# Design review of a minibinder against a four helix bundle protein

The binder covered a mostly helical face of its target, a four helix bundle protein from the Terrabacteria group. On this face, alanines and valines lay between a tryptophan and tyrosines, with charged side chains around them. The starting binder was a three-helix miniprotein of 69 residues.

Target sequence: MSDFRKLEVWQLARRLVADLYVITEGWPRSERYGLASQIQRAGVSIAANVAEGSGRKADGDFRRFVDFALGSASEVECLLILAGDLNLSHTAELETGIEDVRRVRRMLIGLRRSL

Starting binder sequence: MSEISKKALEKIKKALEKAESPEEKFSAEKALEFLEEFDKEEKGEITAKEFAKFAKNQLKDYDEFYKKR

Computed backbone of the complex, before any changes:
Amino acid sequence: MSDFRKLEVWQLARRLVADLYVITEGWPRSERYGLASQIQRAGVSIAANVAEGSGRKADGDFRRFVDFALGSASEVECLLILAGDLNLSHTAELETGIEDVRRVRRMLIGLRRSL
Amino acid sequence: MSEISKKALEKIKKALEKAESPEEKFSAEKALEFLEEFDKEEKGEITAKEFAKFAKNQLKDYDEFYKKR
Repeated sequence: MSDFRKLEVWQLARRLVADLYVITEGWPRSERYGLASQIQRAGVSIAANVAEGSGRKADGDFRRFVDFALGSASEVECLLILAGDLNLSHTAELETGIEDVRRVRRMLIGLRRSL
Repeated sequence: MSEISKKALEKIKKALEKAESPEEKFSAEKALEFLEEFDKEEKGEITAKEFAKFAKNQLKDYDEFYKKR
């Protein structure tokens, strides 16, 4: 049961990290140092926290890491919206990334409620 | 692997070959390492705990490379 829920969120987080790199890869070099790196790091943080929490036996510990992952997901969404405001990517690519992170957030909220 | 993951892997490999700055090289290397380690966990070659340790080290690498002001 726990592996099933971890697996779904896990696969979405993997897809998100890959999508975030692809989205930011074509940005101007000036943004790769700043905004792009922040988005990439936040994406990795989601996966890191999900993996860390899934190794915890106590639900309270797992919930804490899920909350950290939710924070990182909110950061990714906010930074992707900012990237759209700055015209850094084609709208369709940004919408894909925002949709991916919103799905990850929805799965994390569901997981948190079950803990 | 999904079609999106395969396309991303190819883009990252090409970006690493063309990297002209330390930032470009760092970003491409970290993305490639992430996808490769994730694939190992998916195949059962490493555990989720081992992946979590790997991912924490990547976060530390980002923090150290870009240094906070």

All structures and outcomes described here were predicted by a structural model and remain unverified by experiment. Each variant was built on, and compared with, the best design up to that point, called the template.

1. S27Q/F38Y/A48D/Y66F edited the binder's second and third helices. Ser27 had hydrogen-bonded to target Gln40, Phe38 had rested on target Trp10 and Arg14, Ala48 had only grazed the target, and Tyr66 had lain against target Tyr33 and Ser37. The edits likely made the binder neither tighter nor looser. In a shifted pose, Gln27 added hydrogen bonds to the target's Ser37 and Arg32 backbone, and Asp48 formed one with target Trp10. However, Tyr38 left that tryptophan and Phe66 lost target Tyr33, so gains and losses may have cancelled. The starting design remained the template.

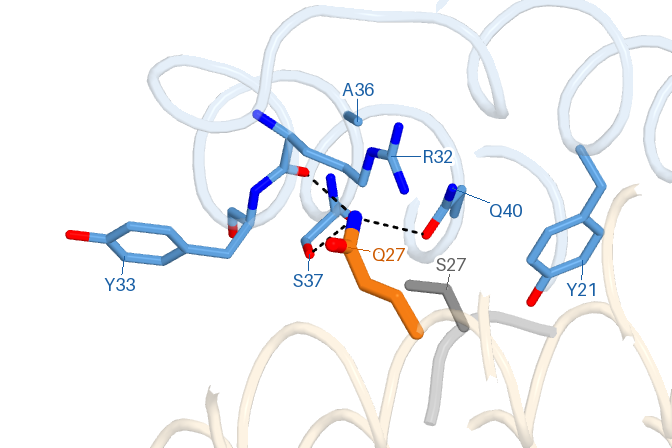
S27Q near target Arg32, Tyr33, Ser37 and Gln40, with the old side chain in gray, the new one in orange and target residues in blue. Each close-up shows one of several predicted models, with close polar atoms joined by dashes; the discussion ignores those that don't recur across predictions.

2. S5T/E24Y/E42Q/K49Q touched all three binder helices. Glu24 and Glu42 had formed salt bridges with target Arg29 and Arg14, respectively, while Ser5 had only brushed target Arg14 and Lys49 had made no lasting contact. For this variant, the predicted affinity declined sharply. It could not be placed reliably on the target, so its new contacts were unknown. Removing the acidic partners of those arginines was a plausible cause, although no edit was isolated.

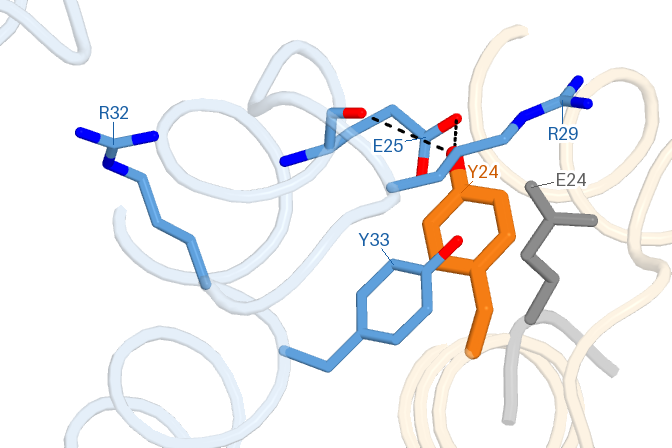
E24Y with target Glu25, Arg29, Arg32 and Tyr33.

3. E23I/F34D/A52L/L59G replaced binder residues along the length of the interface. Glu23 had touched target Tyr33, and Ala52 target Ala51 and Glu52. In the middle, Phe34 had covered target Val17, Val44 and Ala47, and Leu59 target Arg41, Val44 and Ser45. When these edits were tried, modelled binding dropped steeply, and no dependable pose emerged. A charge facing nonpolar residues and a glycine within a helix are both usually costly, and either could have contributed.

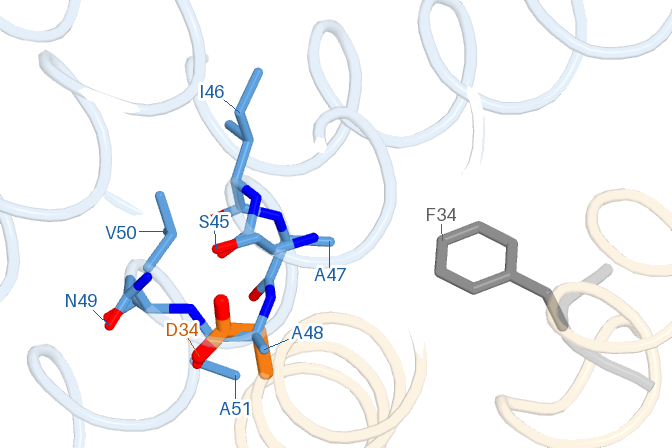
F34D, with the variant laid onto the template's pose, and target residues Ser45 through Ala51.

4. I12H changed a residue in the binder's first helix that had leaned on target Tyr21. The prediction was weaker binding than the template's. No trustworthy pose was available to explain it, but the more polar histidine may have been a poor substitute for isoleucine's hydrophobic packing, whether against the target or within the binder.

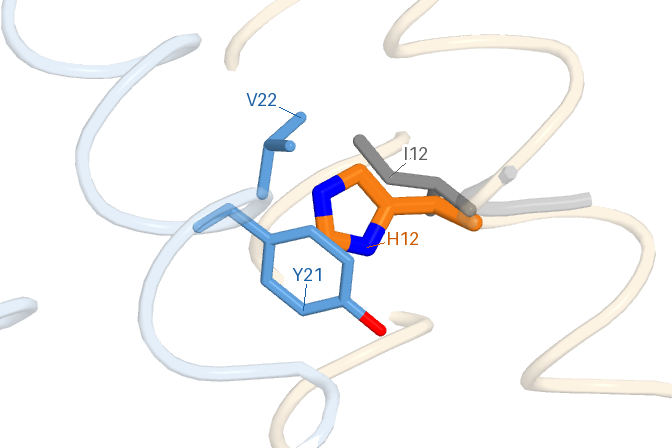
I12H, with the variant laid onto the template's pose, beside target Tyr21 and Val22.

5. L59A shortened the leucine in the binder's third helix that had spanned target Arg41, Val44 and Ser45. As a result, computed affinity decreased. The variant's placement was uncertain, but alanine was probably too short to cover the valine and the nonpolar stem of the arginine as leucine had.

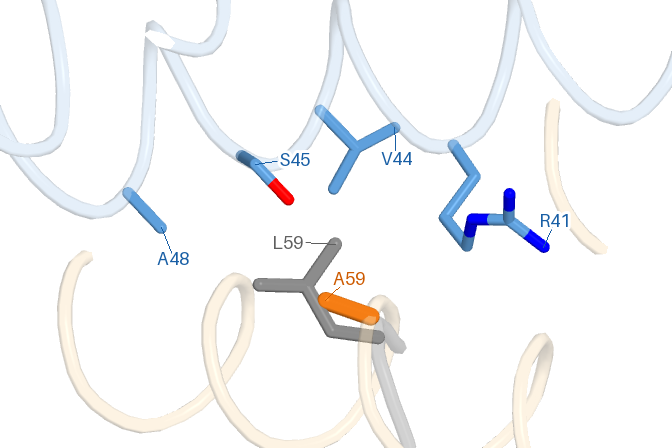
L59A with target Arg41, Val44, Ser45 and Ala48.

6. I12P/F38Y/A52F/Y66T altered the binder's contacts with target Tyr21 (from Ile12), Trp10 and Arg14 (from Phe38), Ala51 and Glu52 (from Ala52), and Tyr33 and Ser37 (from Tyr66). Together the edits likely made a looser binder. The model did not settle on a bound arrangement. Proline, which lacks the backbone hydrogen-bond donor a helix needs, was one suspect, but its effect could not be separated from the changes in side-chain size elsewhere.

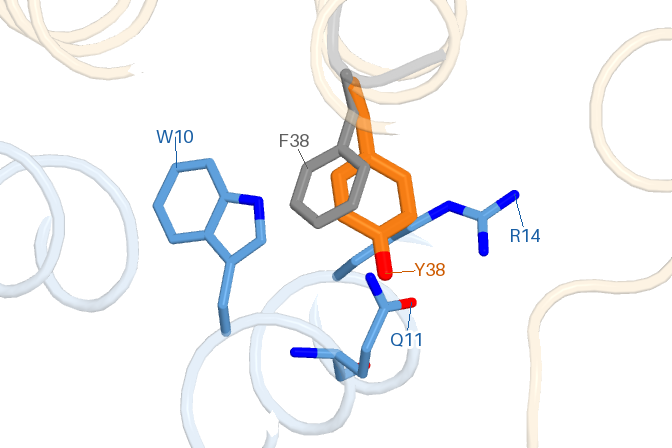
F38Y, with the variant laid onto the template's pose, near target Trp10, Gln11 and Arg14.

7. K11F/E23I/F51Y/Y62D exchanged charged and aromatic residues of the binder. Lys11 had skimmed target Val22 and Glu25, Glu23 had touched target Tyr33, and Phe51 had sat against target Trp10 and Ala51. Tyr62 had lain across target Gln40 and Arg41, hydrogen-bonding to the former. The expected affinity of this variant declined, and its contacts could not be assigned with confidence. Losing the ring and reach of Tyr62 may have mattered, though the other edits could also have been responsible.

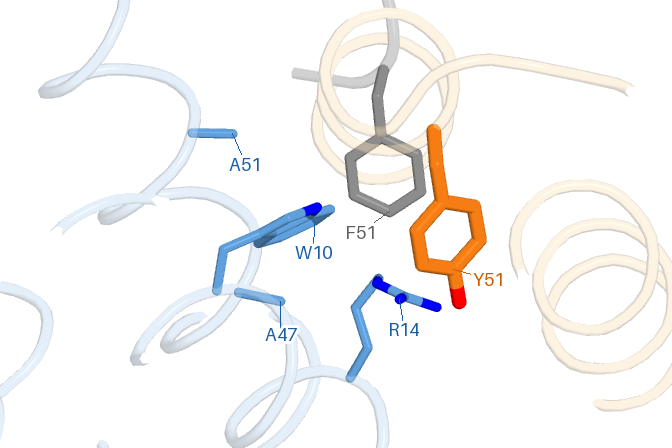
F51Y with target Trp10, Arg14, Ala47 and Ala51.

8. A55V enlarged a residue in the binder's third helix that had rested on target Ala48. With valine there, binding rose, according to the model. Val55 reached target Ala47 as well as Ala48, and the pose shifted: binder Phe34 left target Ala47 and gained Ala18 and Tyr21, while binder Ile12 moved from target Tyr21 to Glu25. The target's small alanines probably left room that the extra methyl groups could fill. This variant became the template.

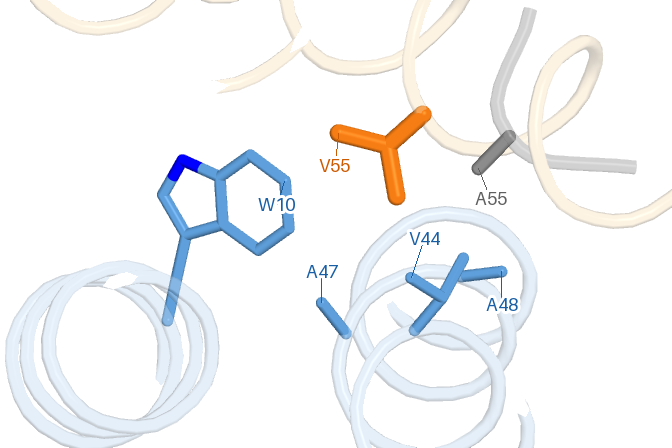
A55V with target Trp10, Val44, Ala47 and Ala48.

9. K11R kept the positive charge of a residue in the binder's first helix that had made only glancing contact with target Val22. Predicted binding was weakened relative to the template, even though Arg11 formed a salt bridge with target Glu93. The contacts did not explain the decline, although exposed ion pairs often yield little because water already solvates both partners well. The edit was dropped.

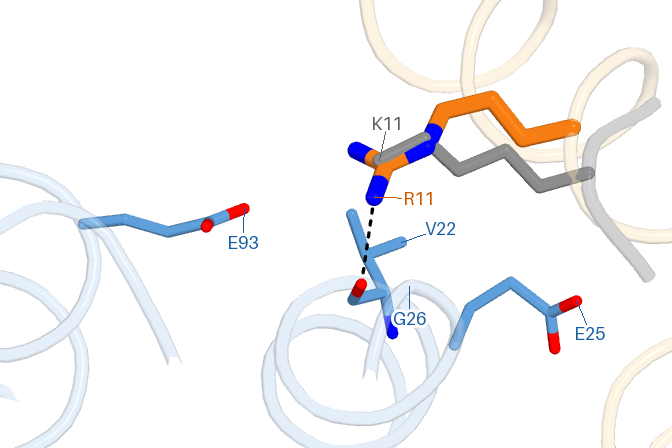
K11R with target Val22, Glu25, Gly26 and Glu93.

10. F34Y added a hydroxyl to a ring in the binder's second helix, which by then lay against target Arg14, Val17, Ala18 and Tyr21. As a result, predicted affinity increased greatly. Tyr34 stayed on target Val17, Ala18 and Tyr21 and hydrogen-bonded to the backbone of Arg14, while binder Leu35 gained contact with target Val22. The likely benefit was a directional bond to a fixed backbone group, obtained without giving up the ring's hydrophobic packing. The new template carried F34Y/A55V.

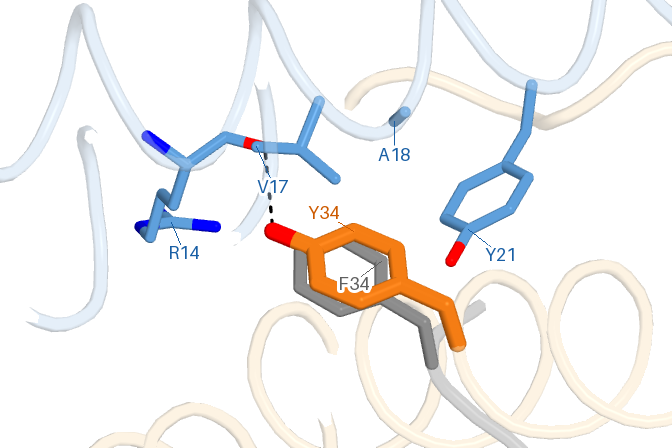
F34Y with target Arg14, Val17, Ala18 and Tyr21.

11. V55A restored the binder's original alanine where valine had been nestled against target Trp10, Ala47 and Ala48. This likely made the binder much looser. Ala55 scarcely reached target Val44 and Ala48, and other contacts disappeared: binder Leu35 with target Val22, binder Phe38 with target Ala18, and binder Ala52 with target Trp10. In this template, the valine appeared to help seat both the second and third helices, and it was retained.

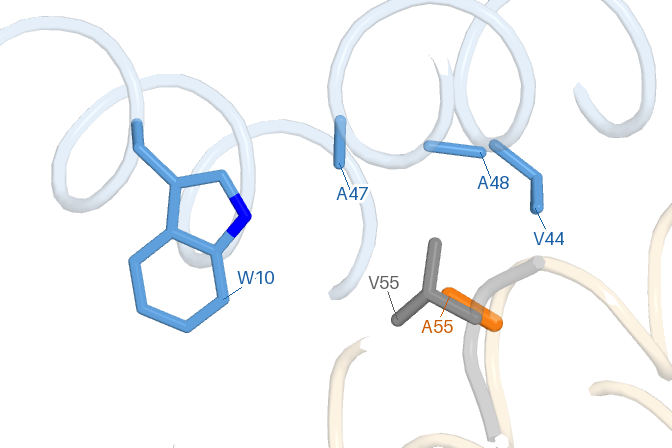
V55A with target Trp10, Val44, Ala47 and Ala48.

12. Q58L replaced a glutamine in the binder's third helix that had hydrogen-bonded to target Tyr21 and touched target Val44. The computed affinity held about steady. Leu58 kept the valine contact and binder Leu59 joined it there, but the hydrogen bond was gone and binder Leu35 lost target Val22. Added nonpolar burial may have balanced those losses. The template kept Gln58.

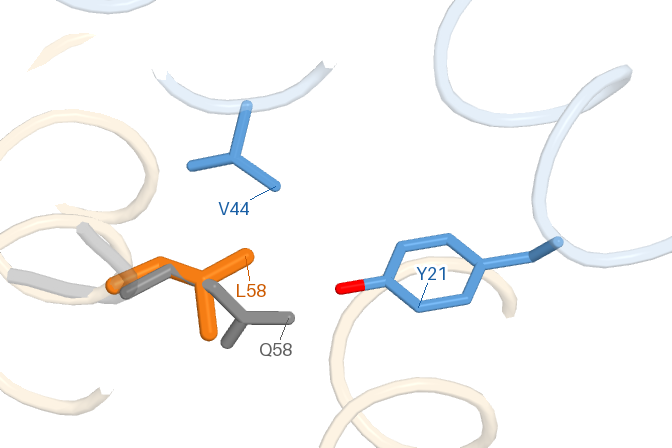
Q58L with target Tyr21 and Val44.

13. E23L/A52Y/L59I/D63G fell mainly on the binder's third helix. Glu23 had touched target Tyr33, Ala52 target Trp10, and Leu59 target Arg41, Ser45 and Ala48, while Asp63 had formed a salt bridge with target Arg41. With these edits, modelled binding fell sharply. Leu23 still met target Tyr33, Tyr52 reached target Ala51 and hydrogen-bonded to Glu52, and Ile59 lay on target Val44 and Ser45. Neither Ile59 nor Gly63 held target Arg41, however, and binder Val55 lost target Trp10 and Ala47. These losses, perhaps with a helix loosened by glycine, probably outweighed the new contacts.

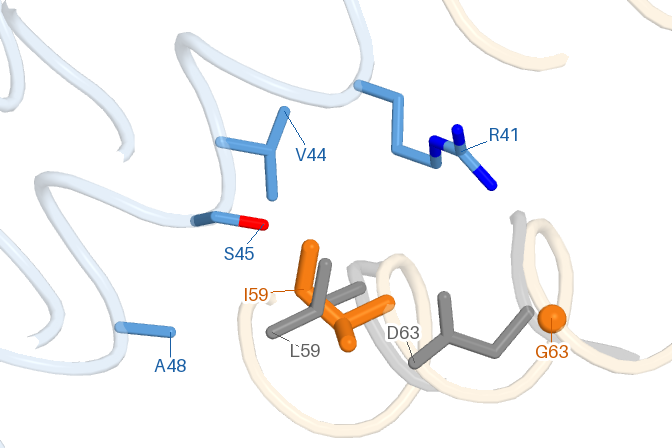
L59I/D63G with target Arg41, Val44, Ser45 and Ala48.

14. E24V changed a glutamate in the binder's second helix that had lain against target Arg29 and Tyr33, forming a salt bridge with the arginine. The model called binding weaker than the template's. Val24 kept only the tyrosine contact, which suggested that the charge and reach of glutamate were useful here. Glu24 stayed.

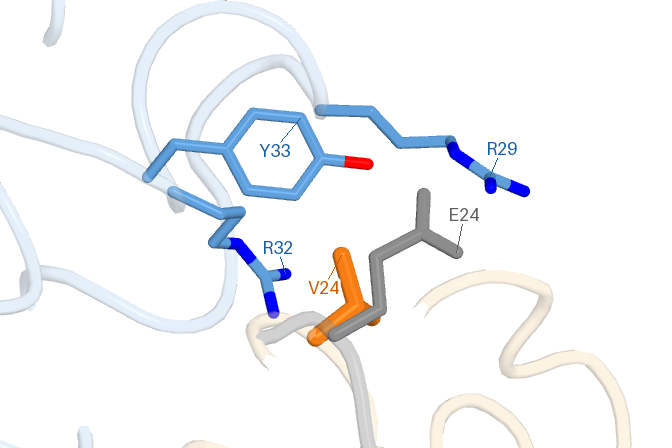
E24V with target Arg29, Arg32 and Tyr33.

15. A8R/A31G/A48I/V55A spanned all three binder helices. Ala8 had touched target Val22 and Ala31 target Tyr21; binder Ala48 had had no consistent partner, and Val55 had contacted target Trp10, Ala47 and Ala48. With these edits, predicted affinity increased. Arg8 lay along target Ala18 and Val22 and formed a salt bridge with Asp19, while Ile48 covered target Trp10 and Ala51. Binder Glu41 gained a hydrogen bond to that tryptophan. In exchange, Gly31 hardly met target Tyr21, Ala55 kept only target Ala48, and binder Glu42 lost its salt bridge with target Arg14. Since V55A alone had been costly, the other edits apparently compensated, perhaps with Ile48 taking over at the tryptophan, but none was tested singly. All four were carried forward.

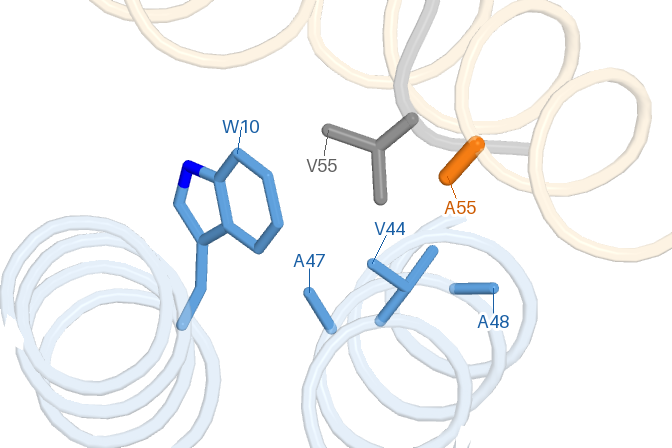
V55A, one of this variant's edits, with target Trp10, Val44, Ala47 and Ala48.

16. L59M put an unbranched side chain of similar size in place of the binder leucine lying on target Arg41, Val44 and Ser45. The edit likely left the binder about as tight as the template. Met59 covered the same residues, and binder Gln58 gained a hydrogen bond to target Tyr21. Methionine seemed to supply the nonpolar reach that alanine had lacked. The template was unchanged.

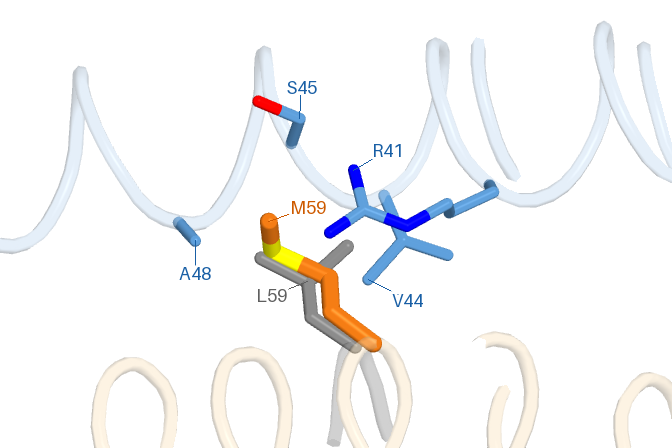
L59M with target Arg41, Val44, Ser45 and Ala48.

The best design overall was variant 15, which was predicted to bind far better than the starting design, with a confidently modelled interface. It differed from the start by A8R/A31G/F34Y/A48I, position 55 having returned to alanine.

Final binder sequence: MSEISKKRLEKIKKALEKAESPEEKFSAEKGLEYLEEFDKEEKGEITIKEFAKFAKNQLKDYDEFYKKR

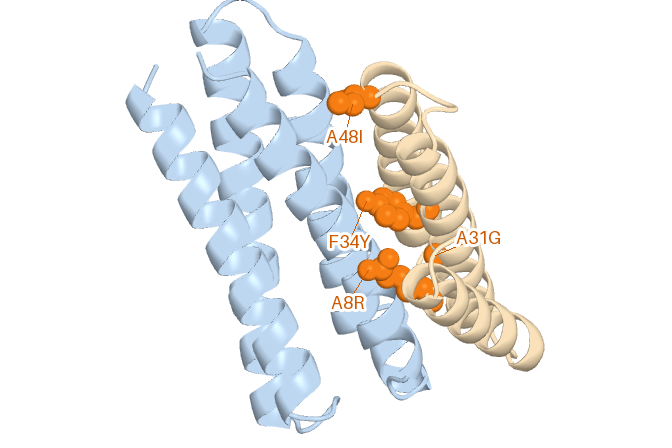
The whole final complex, with the target in pale blue, the binder in pale orange and the side chains that differ from the start as orange spheres.

At the center of this target's face, the predictions favored tyrosine at binder position 34, with its ring on target Val17, Ala18 and Tyr21 and a hydrogen bond to the Arg14 backbone. They also favored branched nonpolar bulk near target Trp10 and the neighboring alanines, supplied by binder Val55 or, apparently, by Ile48 with its accompanying edits. Val55 and Ile48 were never tried together. Binder position 59 did best with leucine or methionine, long enough to cover target Arg41, Val44 and Ser45.

Around that center, the predictions favored an acid at binder position 24, facing target Arg29, and isoleucine over histidine at position 12. The best design also paired binder Arg8 with target Asp19, binder Tyr62 with target Gln40, and binder Asp63 with target Arg41, though the evidence for these came only from combined edits.

The models argued against shrinking binder Leu59, or shrinking Val55 without other packing nearby. Less directly, they disfavored proline in the first helix and aspartate in place of the aromatic rings at positions 34 and 62. A new salt bridge or hydrogen bond did not by itself ensure better predicted binding; the largest gain from a single edit came when a hydrogen bond was added and the existing packing was preserved.